# Editing a helical minibinder against a bacterial DUF2787 protein

The target is a bacterial DUF2787 domain-containing protein. All structures and binding outcomes here are computed, and none has been measured.

Target sequence: MTIPFHRDGVSLLVTEPLLVLLNQEAVKYNFDLEQLTRLTFSFRNPDYQPQSGGVHPVEIQLIHGLDGWLFDYVTDFSYQGLGQDTELCKELDFHFLDNEHYLQGWGPLPMADAQELFNMWQNSFLAYAQLGFFTVTVSGD

Starting binder: SREKERRIARVIRKIGAVLRAIIAAHGLIAKLKAVLRRLEEAGTNKRQQKGLKKMIKELQAKSVALFEKRDELLELLAEVVNQ

Modelled complex:
Amino acid sequence: MTIPFHRDGVSLLVTEPLLVLLNQEAVKYNFDLEQLTRLTFSFRNPDYQPQSGGVHPVEIQLIHGLDGWLFDYVTDFSYQGLGQDTELCKELDFHFLDNEHYLQGWGPLPMADAQELFNMWQNSFLAYAQLGFFTVTVSGD
Amino acid sequence: SREKERRIARVIRKIGAVLRAIIAAHGLIAKLKAVLRRLEEAGTNKRQQKGLKKMIKELQAKSVALFEKRDELLELLAEVVNQ
């Protein structure tokens, strides 16, 4: 099984290693891609703790478009808050279909300004994945 | 002129984006260093330690490049303003 990505939809900020990673994870599930609307990838490190930090959780959602699968969003999370009130919140959020990104502390920003931030995030994320920091879950609906 | 004003605005936006990337790079370097220290203290996962050191080195080099890009954009802004 290979996810048929819509290439025009992935030419913005996404590299081939990211697409390869997503396919490698999705193939572990016997999805019927023609019957699905969305694929959601959850990347988590079990050692990530509010007090000591660690490798941030990431969620990537793809949607089924007319000419193939498109990126919907890529979200990087961190624990925020103090003590028992610590919550897992968005830190970086790239919304491809809305053509916007979010950076904690600055709020929503135009995607046109995201190139350097996304490139830097993507390279770090892929390195974490290659080094084995993530447990990955994929769901379809 | 309207074209000059639009070009100034674009350069200012690019400077802002570079500054945000610099801040993000430093934050990420700090987070990677924290993960590396934890692994070093535990004496575990030597492959992950080596990978984290490489990632930190690459991000430090990226930070230098981003500062250079900021300086280039500041020079460009001065040129556009003076046209």
């Amino acid at each position: 099984m290979t996810i048929p990505f819509h290439r025009d939809g992935v030419s913005l900020l996404v590299t081939e290693p990211l697409l390869v990673l997503l396919n490698q994870e999705a193939v572990k599930y016997n999805f019927d891609l023609e019957q699905l609307t969305r694929l959601t990838f959850s990347f988590r490190n079990p050692d990530y703790q509010p007090q000591s930090g660690g490798v941030h959780p990431v969620e990537i959602q793809l949607i089924h478009g007319l000419d193939g699968w498109l990126f919907d969003y890529v979200t990087d999370f961190s624990y925020q808050g103090l003590g028992q009130d610590t919550e897992l919140c968005k830190e970086l959020d790239f919304h491809f279909l809305d053509n916007e990104h979010y950076l904690q502390g600055w709020g929503p920003l135009p995607m046109a300004d995201a190139q350097e931030l996304f490139n830097m995030w993507q390279n770090s994320f892929l390195a974490y994945a290659q080094l084995g920091f993530f447990t990955v879950t994929v769901s379809g609906d | 002129s309207r074209e000059k004003e639009r070009r100034i605005a674009r350069v200012i936006r690019k400077i802002g984006a570079v500054l945000r990337a610099i801040i993000a790079a430093h934050g990420l370097i700090a987070k990677l260093k924290a993960v590396l220290r934890r692994l070093e203290e535990a004496g575990t996962n030597k492959r992950q330690q080596k990978g984290l050191k490489k990632m930190i080195k690459e991000l430090q080099a990226k930070s230098v490049a981003l500062f250079e890009k900021r300086d280039e954009l500041l020079e460009l802004l001065a040129e556009v303003v003076n046209q």

The binder lays two helices across the target. On the first, Arg20 rests against target Leu103, Trp106 and Leu109, Ala25 meets target Met120, and Lys31, Val35 and Arg38 face the target loop running from Ser52 to His56. The second follows the target's helical surface from Leu131 back to Glu116. Each variant is built on the incumbent, the best design so far, and compared with it.

## Variant 1

The edits are alanine in place of Arg20, glutamine in place of Arg37 and arginine in place of Lys53. Only Arg20 has steady contacts, covering target Leu103, Trp106 and Leu109 and pairing with Asp113. The prediction for all three together: a far worse binder.

No reliable placement emerges. Losing the long Arg20 side chain is the likeliest cause, though it is not tested alone.

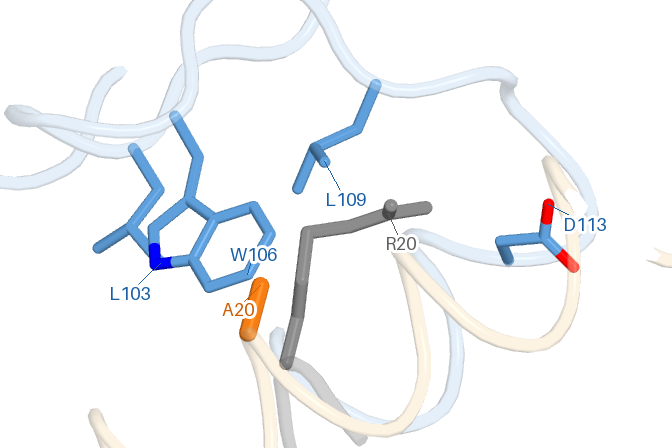
Alanine (orange) in place of Arg20 (gray), with target Leu103, Trp106, Leu109 and Asp113 (blue). Only one of the repeated predictions is pictured each time, with dashes for its possible hydrogen bonds; only those that persist from model to model count as bonds in the text.

## Variant 2

One change is made to the binder: aspartate in place of Lys31, which touches target His56 and forms a salt bridge with Glu91. The computed outcome for binding is a large improvement.

Asp31 hydrogen-bonds to target His56, and the binder shifts its position. A short hydrogen-bond acceptor may suit this histidine better than a long cation does. This variant becomes the incumbent.

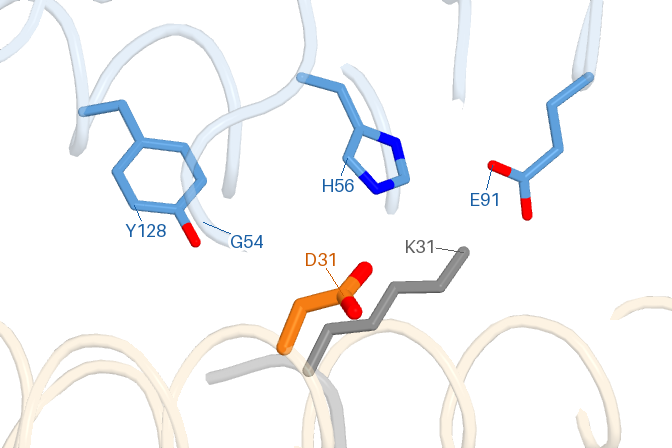
Aspartate in place of Lys31, with target Gly54, His56, Glu91 and Tyr128.

## Variant 3

This variant has aspartate in place of Leu32, which lies against target Tyr128. Predicted outcome: binder likely tighter than the incumbent.

Asp32 keeps that contact and adds a hydrogen bond to the tyrosine, which leucine cannot offer. Binder Leu28 now reaches target Ser124, and binder Asp31 bonds to the backbone of target Gly54. This polar network probably explains the gain, and the edit is carried forward.

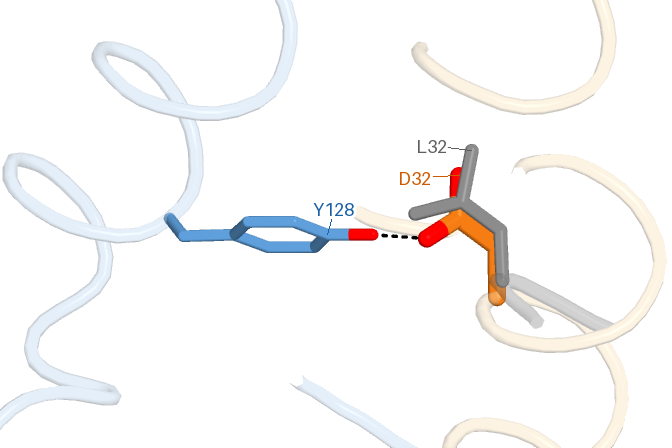
Aspartate in place of Leu32, beside target Tyr128.

## Variant 4

The edit is asparagine in place of Asp32, the hydrogen-bond partner of target Tyr128. In silico, it should leave affinity about the same.

Asn32 preserves both bond and packing, suggesting that hydrogen bonding matters more here than charge. The incumbent keeps Asp32.

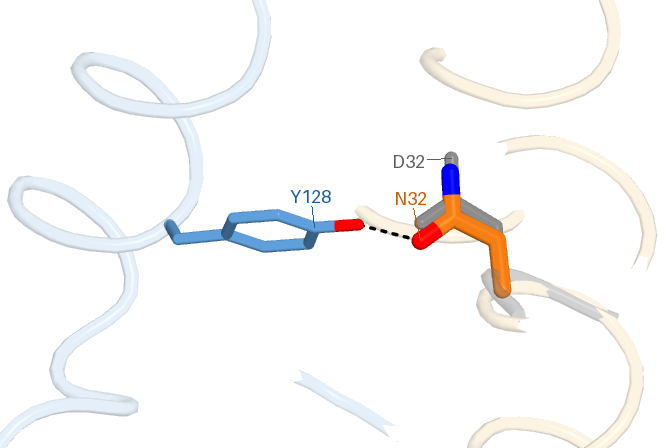
Asparagine in place of Asp32, beside target Tyr128.

## Variant 5

Tryptophan goes in place of Ala25, which sits against target Met120. Carrying this edit, the modelled complex appears far less stable than the incumbent.

Trp25 still meets target Met120, as binder Ala24 and Leu28 now do. However, binder Leu59 loses that methionine and binder Asp31 loses target Gly54. The bulky ring plausibly disturbs how both helices sit. Ala25 stays.

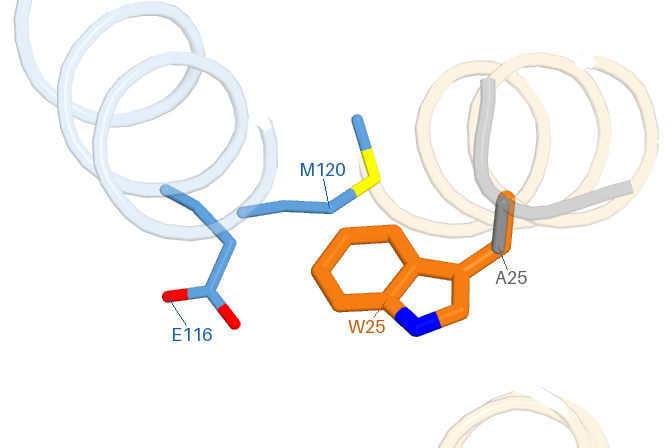
Tryptophan in place of Ala25, with target Glu116 and Met120.

## Variant 6

Glycine goes in place of Ala21, which only grazes target Glu116, Leu117 and Met120. The prediction: essentially no change in binding.

Gly21 brushes only the methionine. Binder Lys69 loses its salt bridge to target Glu116, while packing is gained elsewhere. The alanine methyl seems to contribute little, and the incumbent stands.

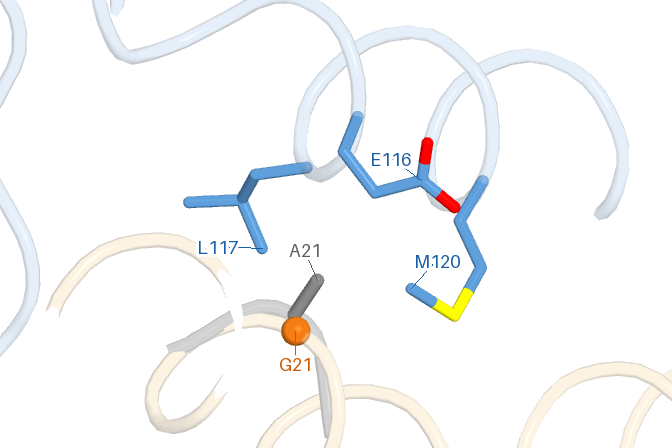
Glycine in place of Ala21, with target Glu116, Leu117 and Met120.

## Variant 7

Three changes are made: histidine in place of Ala17, glutamine in place of Ala34 and phenylalanine in place of Val35. The old residues respectively touch target Asp113, graze Ser52, and contact Gly54 and Phe133. The computed outcome for binding is a steep decline.

His17 keeps its contact, Gln34 bonds to the backbone of target Ser52, and Phe35 adds target Val55. Yet binder Asp31 loses target Gly54, and binder Leu28 loses target Ser124. Extra bulk may crowd the loop, but no single edit can be blamed. None is kept.

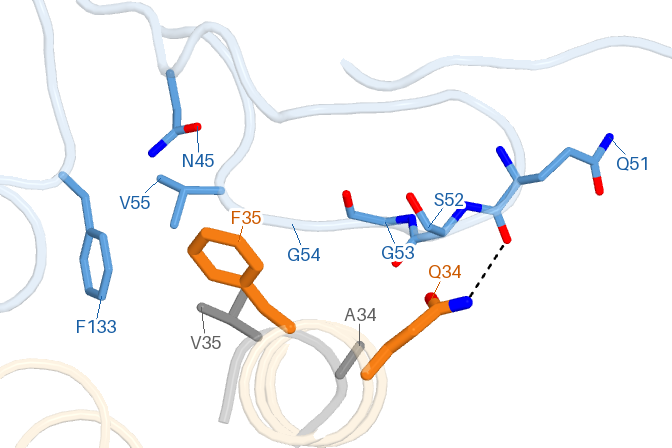
Phenylalanine in place of Val35 and glutamine in place of Ala34, with target Ser52, Gly54, Val55 and Phe133.

## Variant 8

The edits are isoleucine in place of Ala25, glutamate in place of Leu28 and alanine in place of Arg38. The old residues respectively contact target Met120, Ser124, and the backbone of Ser52 and Gly53. Predicted outcome: binder likely looser than the incumbent.

Ile25 stays on target Met120, and Glu28 hydrogen-bonds to target Ser124 and Tyr128. But binder positions 31 and 38 both lose their bonds to the loop backbone, which may outweigh that gain. The set is dropped.

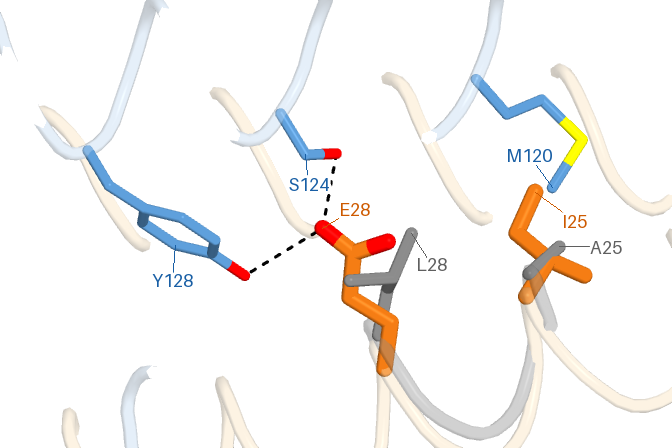
Glutamate in place of Leu28 and isoleucine in place of Ala25, with target Met120, Ser124 and Tyr128.

## Variant 9

Lysine goes in place of Arg47, which leans on target Leu131 from the second helix and bonds to its backbone. In silico, this should not appreciably alter affinity.

Lys47 hardly reaches the leucine, so the bond looks dispensable, perhaps because water competes for it. Arg47 stays.

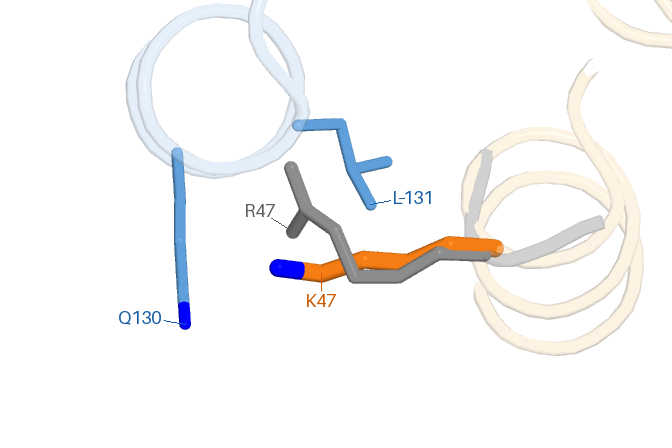
Lysine in place of Arg47, with target Gln130 and Leu131.

## Variant 10

The edit is phenylalanine in place of Arg47, again the partner of target Leu131. Carrying it, the modelled complex appears about as stable as the incumbent.

The ring touches the leucine without a hydrogen bond, further suggesting a tolerant position. The incumbent is unchanged.

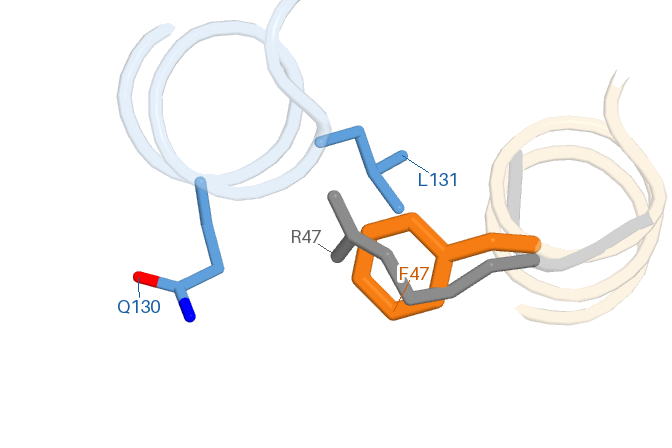
Phenylalanine in place of Arg47, with target Gln130 and Leu131.

## Variant 11

This variant has lysine in place of Arg13, isoleucine in place of Val35 and lysine in place of Leu66. Val35 sits on target Gly54 and Phe133, while Arg13 and Leu66 only skim target Asp113 and Glu116, respectively. The prediction: a much worse binder.

The binder cannot be placed with confidence, so contacts offer no explanation. Position 35 also changes in variant 7, which hints at a tight fit without establishing one. All three edits are discarded.

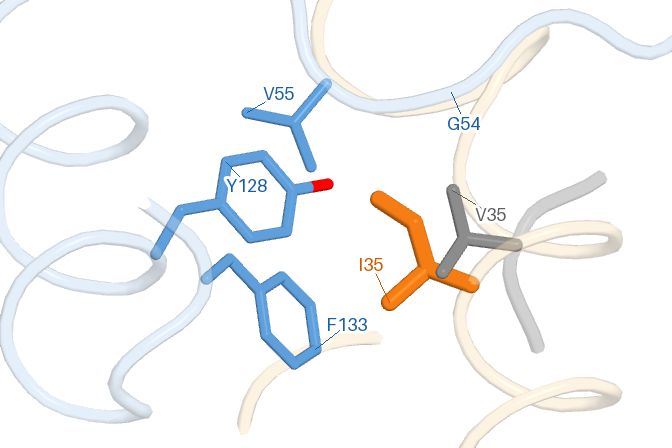
Isoleucine in place of Val35, with target Gly54, Val55, Tyr128 and Phe133.

## Variant 12

The binder receives glutamine in place of Ala21, valine in place of Ala24 and arginine in place of Lys62. Both alanines make only faint contact around target Leu117 and Met120, and Lys62 pairs with target Glu116. The computed outcome for binding is an improvement.

Val24 nestles among target Leu92, Leu103, Leu117 and Met120. Gln21 hydrogen-bonds to target Glu116, while Arg62 bonds to that residue's backbone and lies on target Met120. Filling an underused hydrophobic patch and bonding to its rim probably helps, though the credit cannot be divided. This becomes the incumbent.

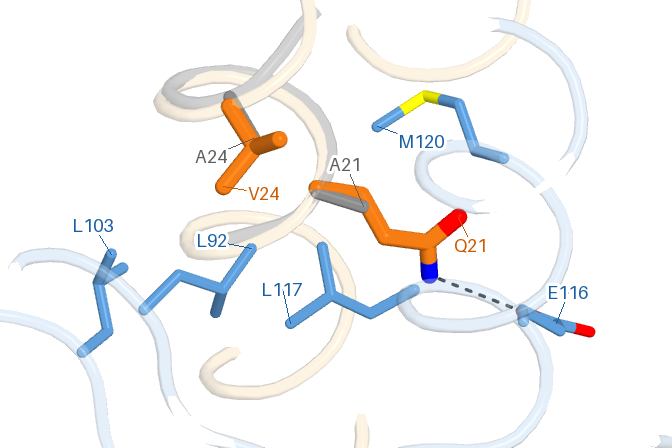
Valine in place of Ala24 and glutamine in place of Ala21, with target Leu92, Leu103, Glu116, Leu117 and Met120.

## Variant 13

The edits are phenylalanine in place of Arg20, glycine in place of Ile23 and tyrosine in place of Val35. Arg20 and Ile23 share target Leu103 and Trp106, with the arginine also reaching target His101 and Leu109. Val35 touches target Gly54 and Phe133. Predicted outcome: binder likely far looser than the incumbent.

Phe20 loses target His101 and Leu109, and Gly23 has no lasting contact, although Tyr35 gains bonds to target Asn45 and Asp47. Thinner coverage of target Trp106 and glycine's tendency to weaken helices may both contribute. The set is dropped.

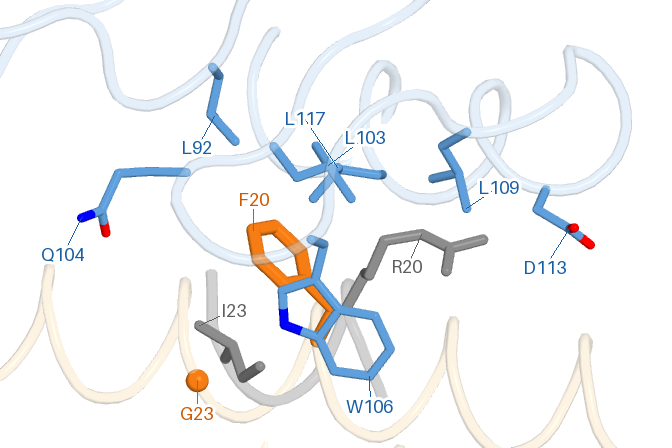
Phenylalanine in place of Arg20 and glycine in place of Ile23, with target Leu103, Trp106 and Leu109.

## Variant 14

Glutamate goes in place of Asp31, which hydrogen-bonds to target His56 and the Gly54 backbone. In silico, affinity should stay about level.

Glu31 keeps both bonds, so the loop seems to accept a carboxylate at either length. Asp31 is retained.

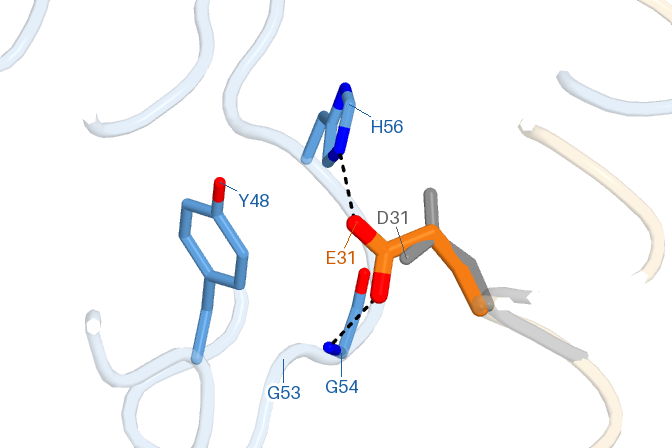
Glutamate in place of Asp31, with target Gly54 and His56.

## Variant 15

Alanine goes in place of Arg13, which now forms a salt bridge with target Asp113. With this edit, the modelled complex appears roughly as stable as the incumbent.

The bridge disappears, along with contacts from binder Leu39 and Arg62. An ion pair at the edge of the interface may be worth little. The incumbent stands.

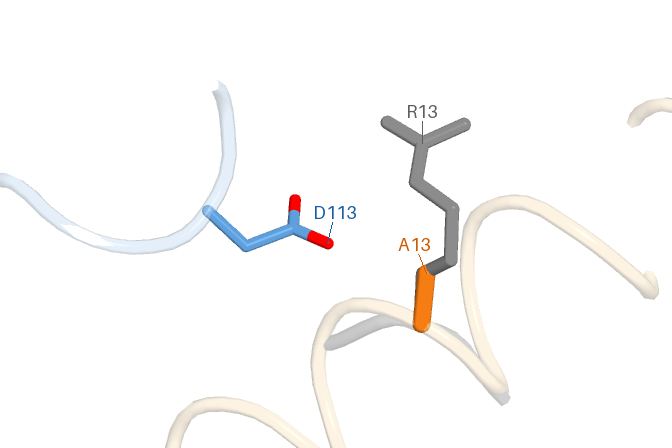
Alanine in place of Arg13, beside target Asp113.

## Variant 16

The edit is tryptophan in place of Val24, which contacts target Leu92, Leu103, Leu117 and Met120. The prediction: no real change in binding.

Trp24 keeps these partners and adds target Asp76 and Glu91, but binder Gln21 loses its bond to target Glu116 and some packing lapses elsewhere. Gains and losses plausibly cancel. Val24 stays.

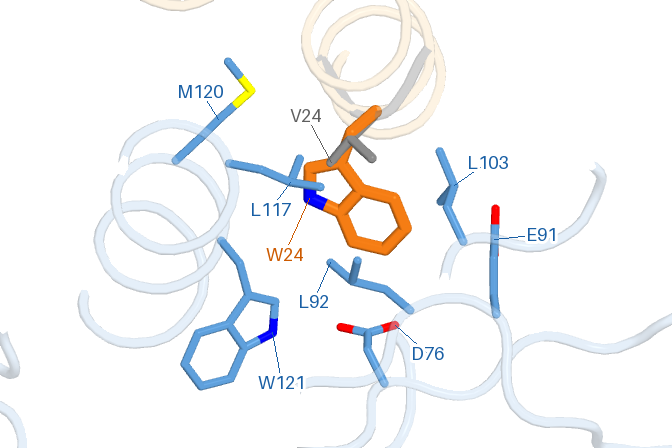
Tryptophan in place of Val24, with target Asp76, Glu91, Leu92, Leu103, Leu117 and Met120.

## Variant 17

A change is made to the second helix: leucine in place of Met55, which rests on target Ser124, Ala127 and Tyr128. The computed outcome for binding is about the same.

Leu55 gives up only the serine, so the remaining hydrophobic contact seems sufficient. Met55 is retained.

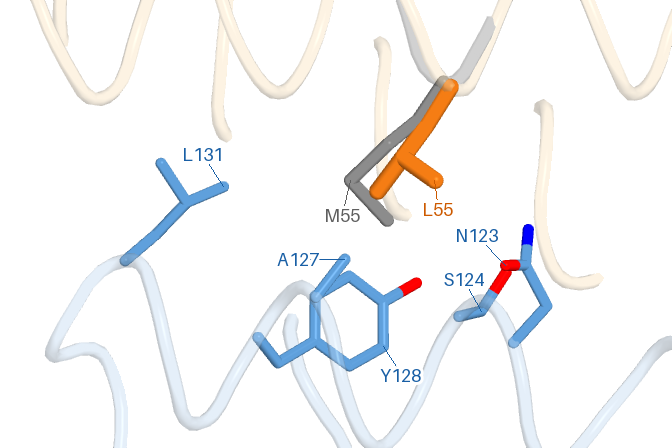
Leucine in place of Met55, with target Ser124, Ala127 and Tyr128.

## Variant 18

Histidine goes in place of Leu28, which touches target Ser124. Predicted outcome: binder likely on par with the incumbent.

His28 hydrogen-bonds to the serine and reaches target Trp121. Binder Val24, Leu59 and Arg62 each lose some contact, which may offset this. The edit is not kept.

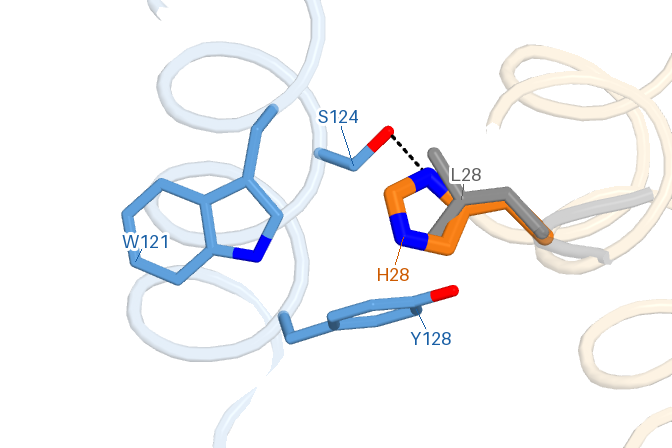
Histidine in place of Leu28, with target Trp121, Ser124 and Tyr128.

## The best design

Variant 12 is the overall best and is predicted to bind far better than the start, with a confidently modelled interface. It carries Gln21, Val24, Asp31, Asp32 and Arg62.

Final binder: SREKERRIARVIRKIGAVLRQIIVAHGLIADDKAVLRRLEEAGTNKRQQKGLKKMIKELQARSVALFEKRDELLELLAEVVNQ

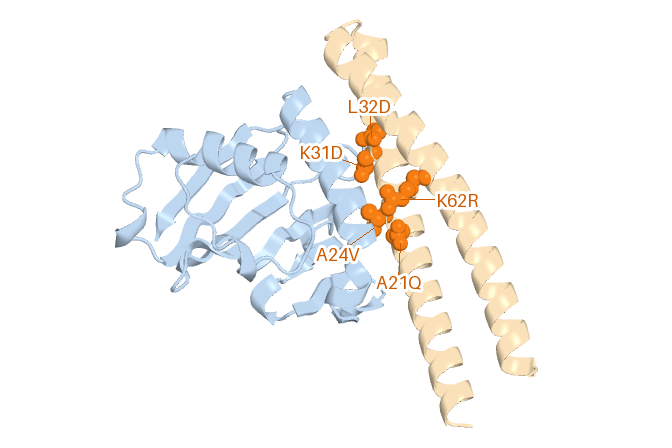
The final complex, with the target pale blue, the binder pale orange and side chains that differ from the start as orange spheres.

## What this target wants

The predictions most clearly favor hydrogen-bonding side chains at binder positions 31 and 32: aspartate or glutamate facing target His56 and Gly54, and aspartate or asparagine facing target Tyr128. As a group, they also favor a hydrophobic residue at binder position 24, among the target's leucines and Met120, with binder Gln21 and Arg62 bonding to target Glu116.

On evidence from combined edits only, they favor keeping binder Arg20 and Ile23 over target Trp106, and binder Val35 and Arg38 against the loop. Binder positions 13, 28, 47 and 55 tolerate the single edits tried.

The clearest thing to avoid is a bulky ring at binder position 25, although neighboring position 24 accepts one. Every variant that enlarges position 35 also fares far worse, always alongside other edits. Added contacts do not raise predicted affinity in any variant where binder Asp31 loses its hold on the target loop's backbone.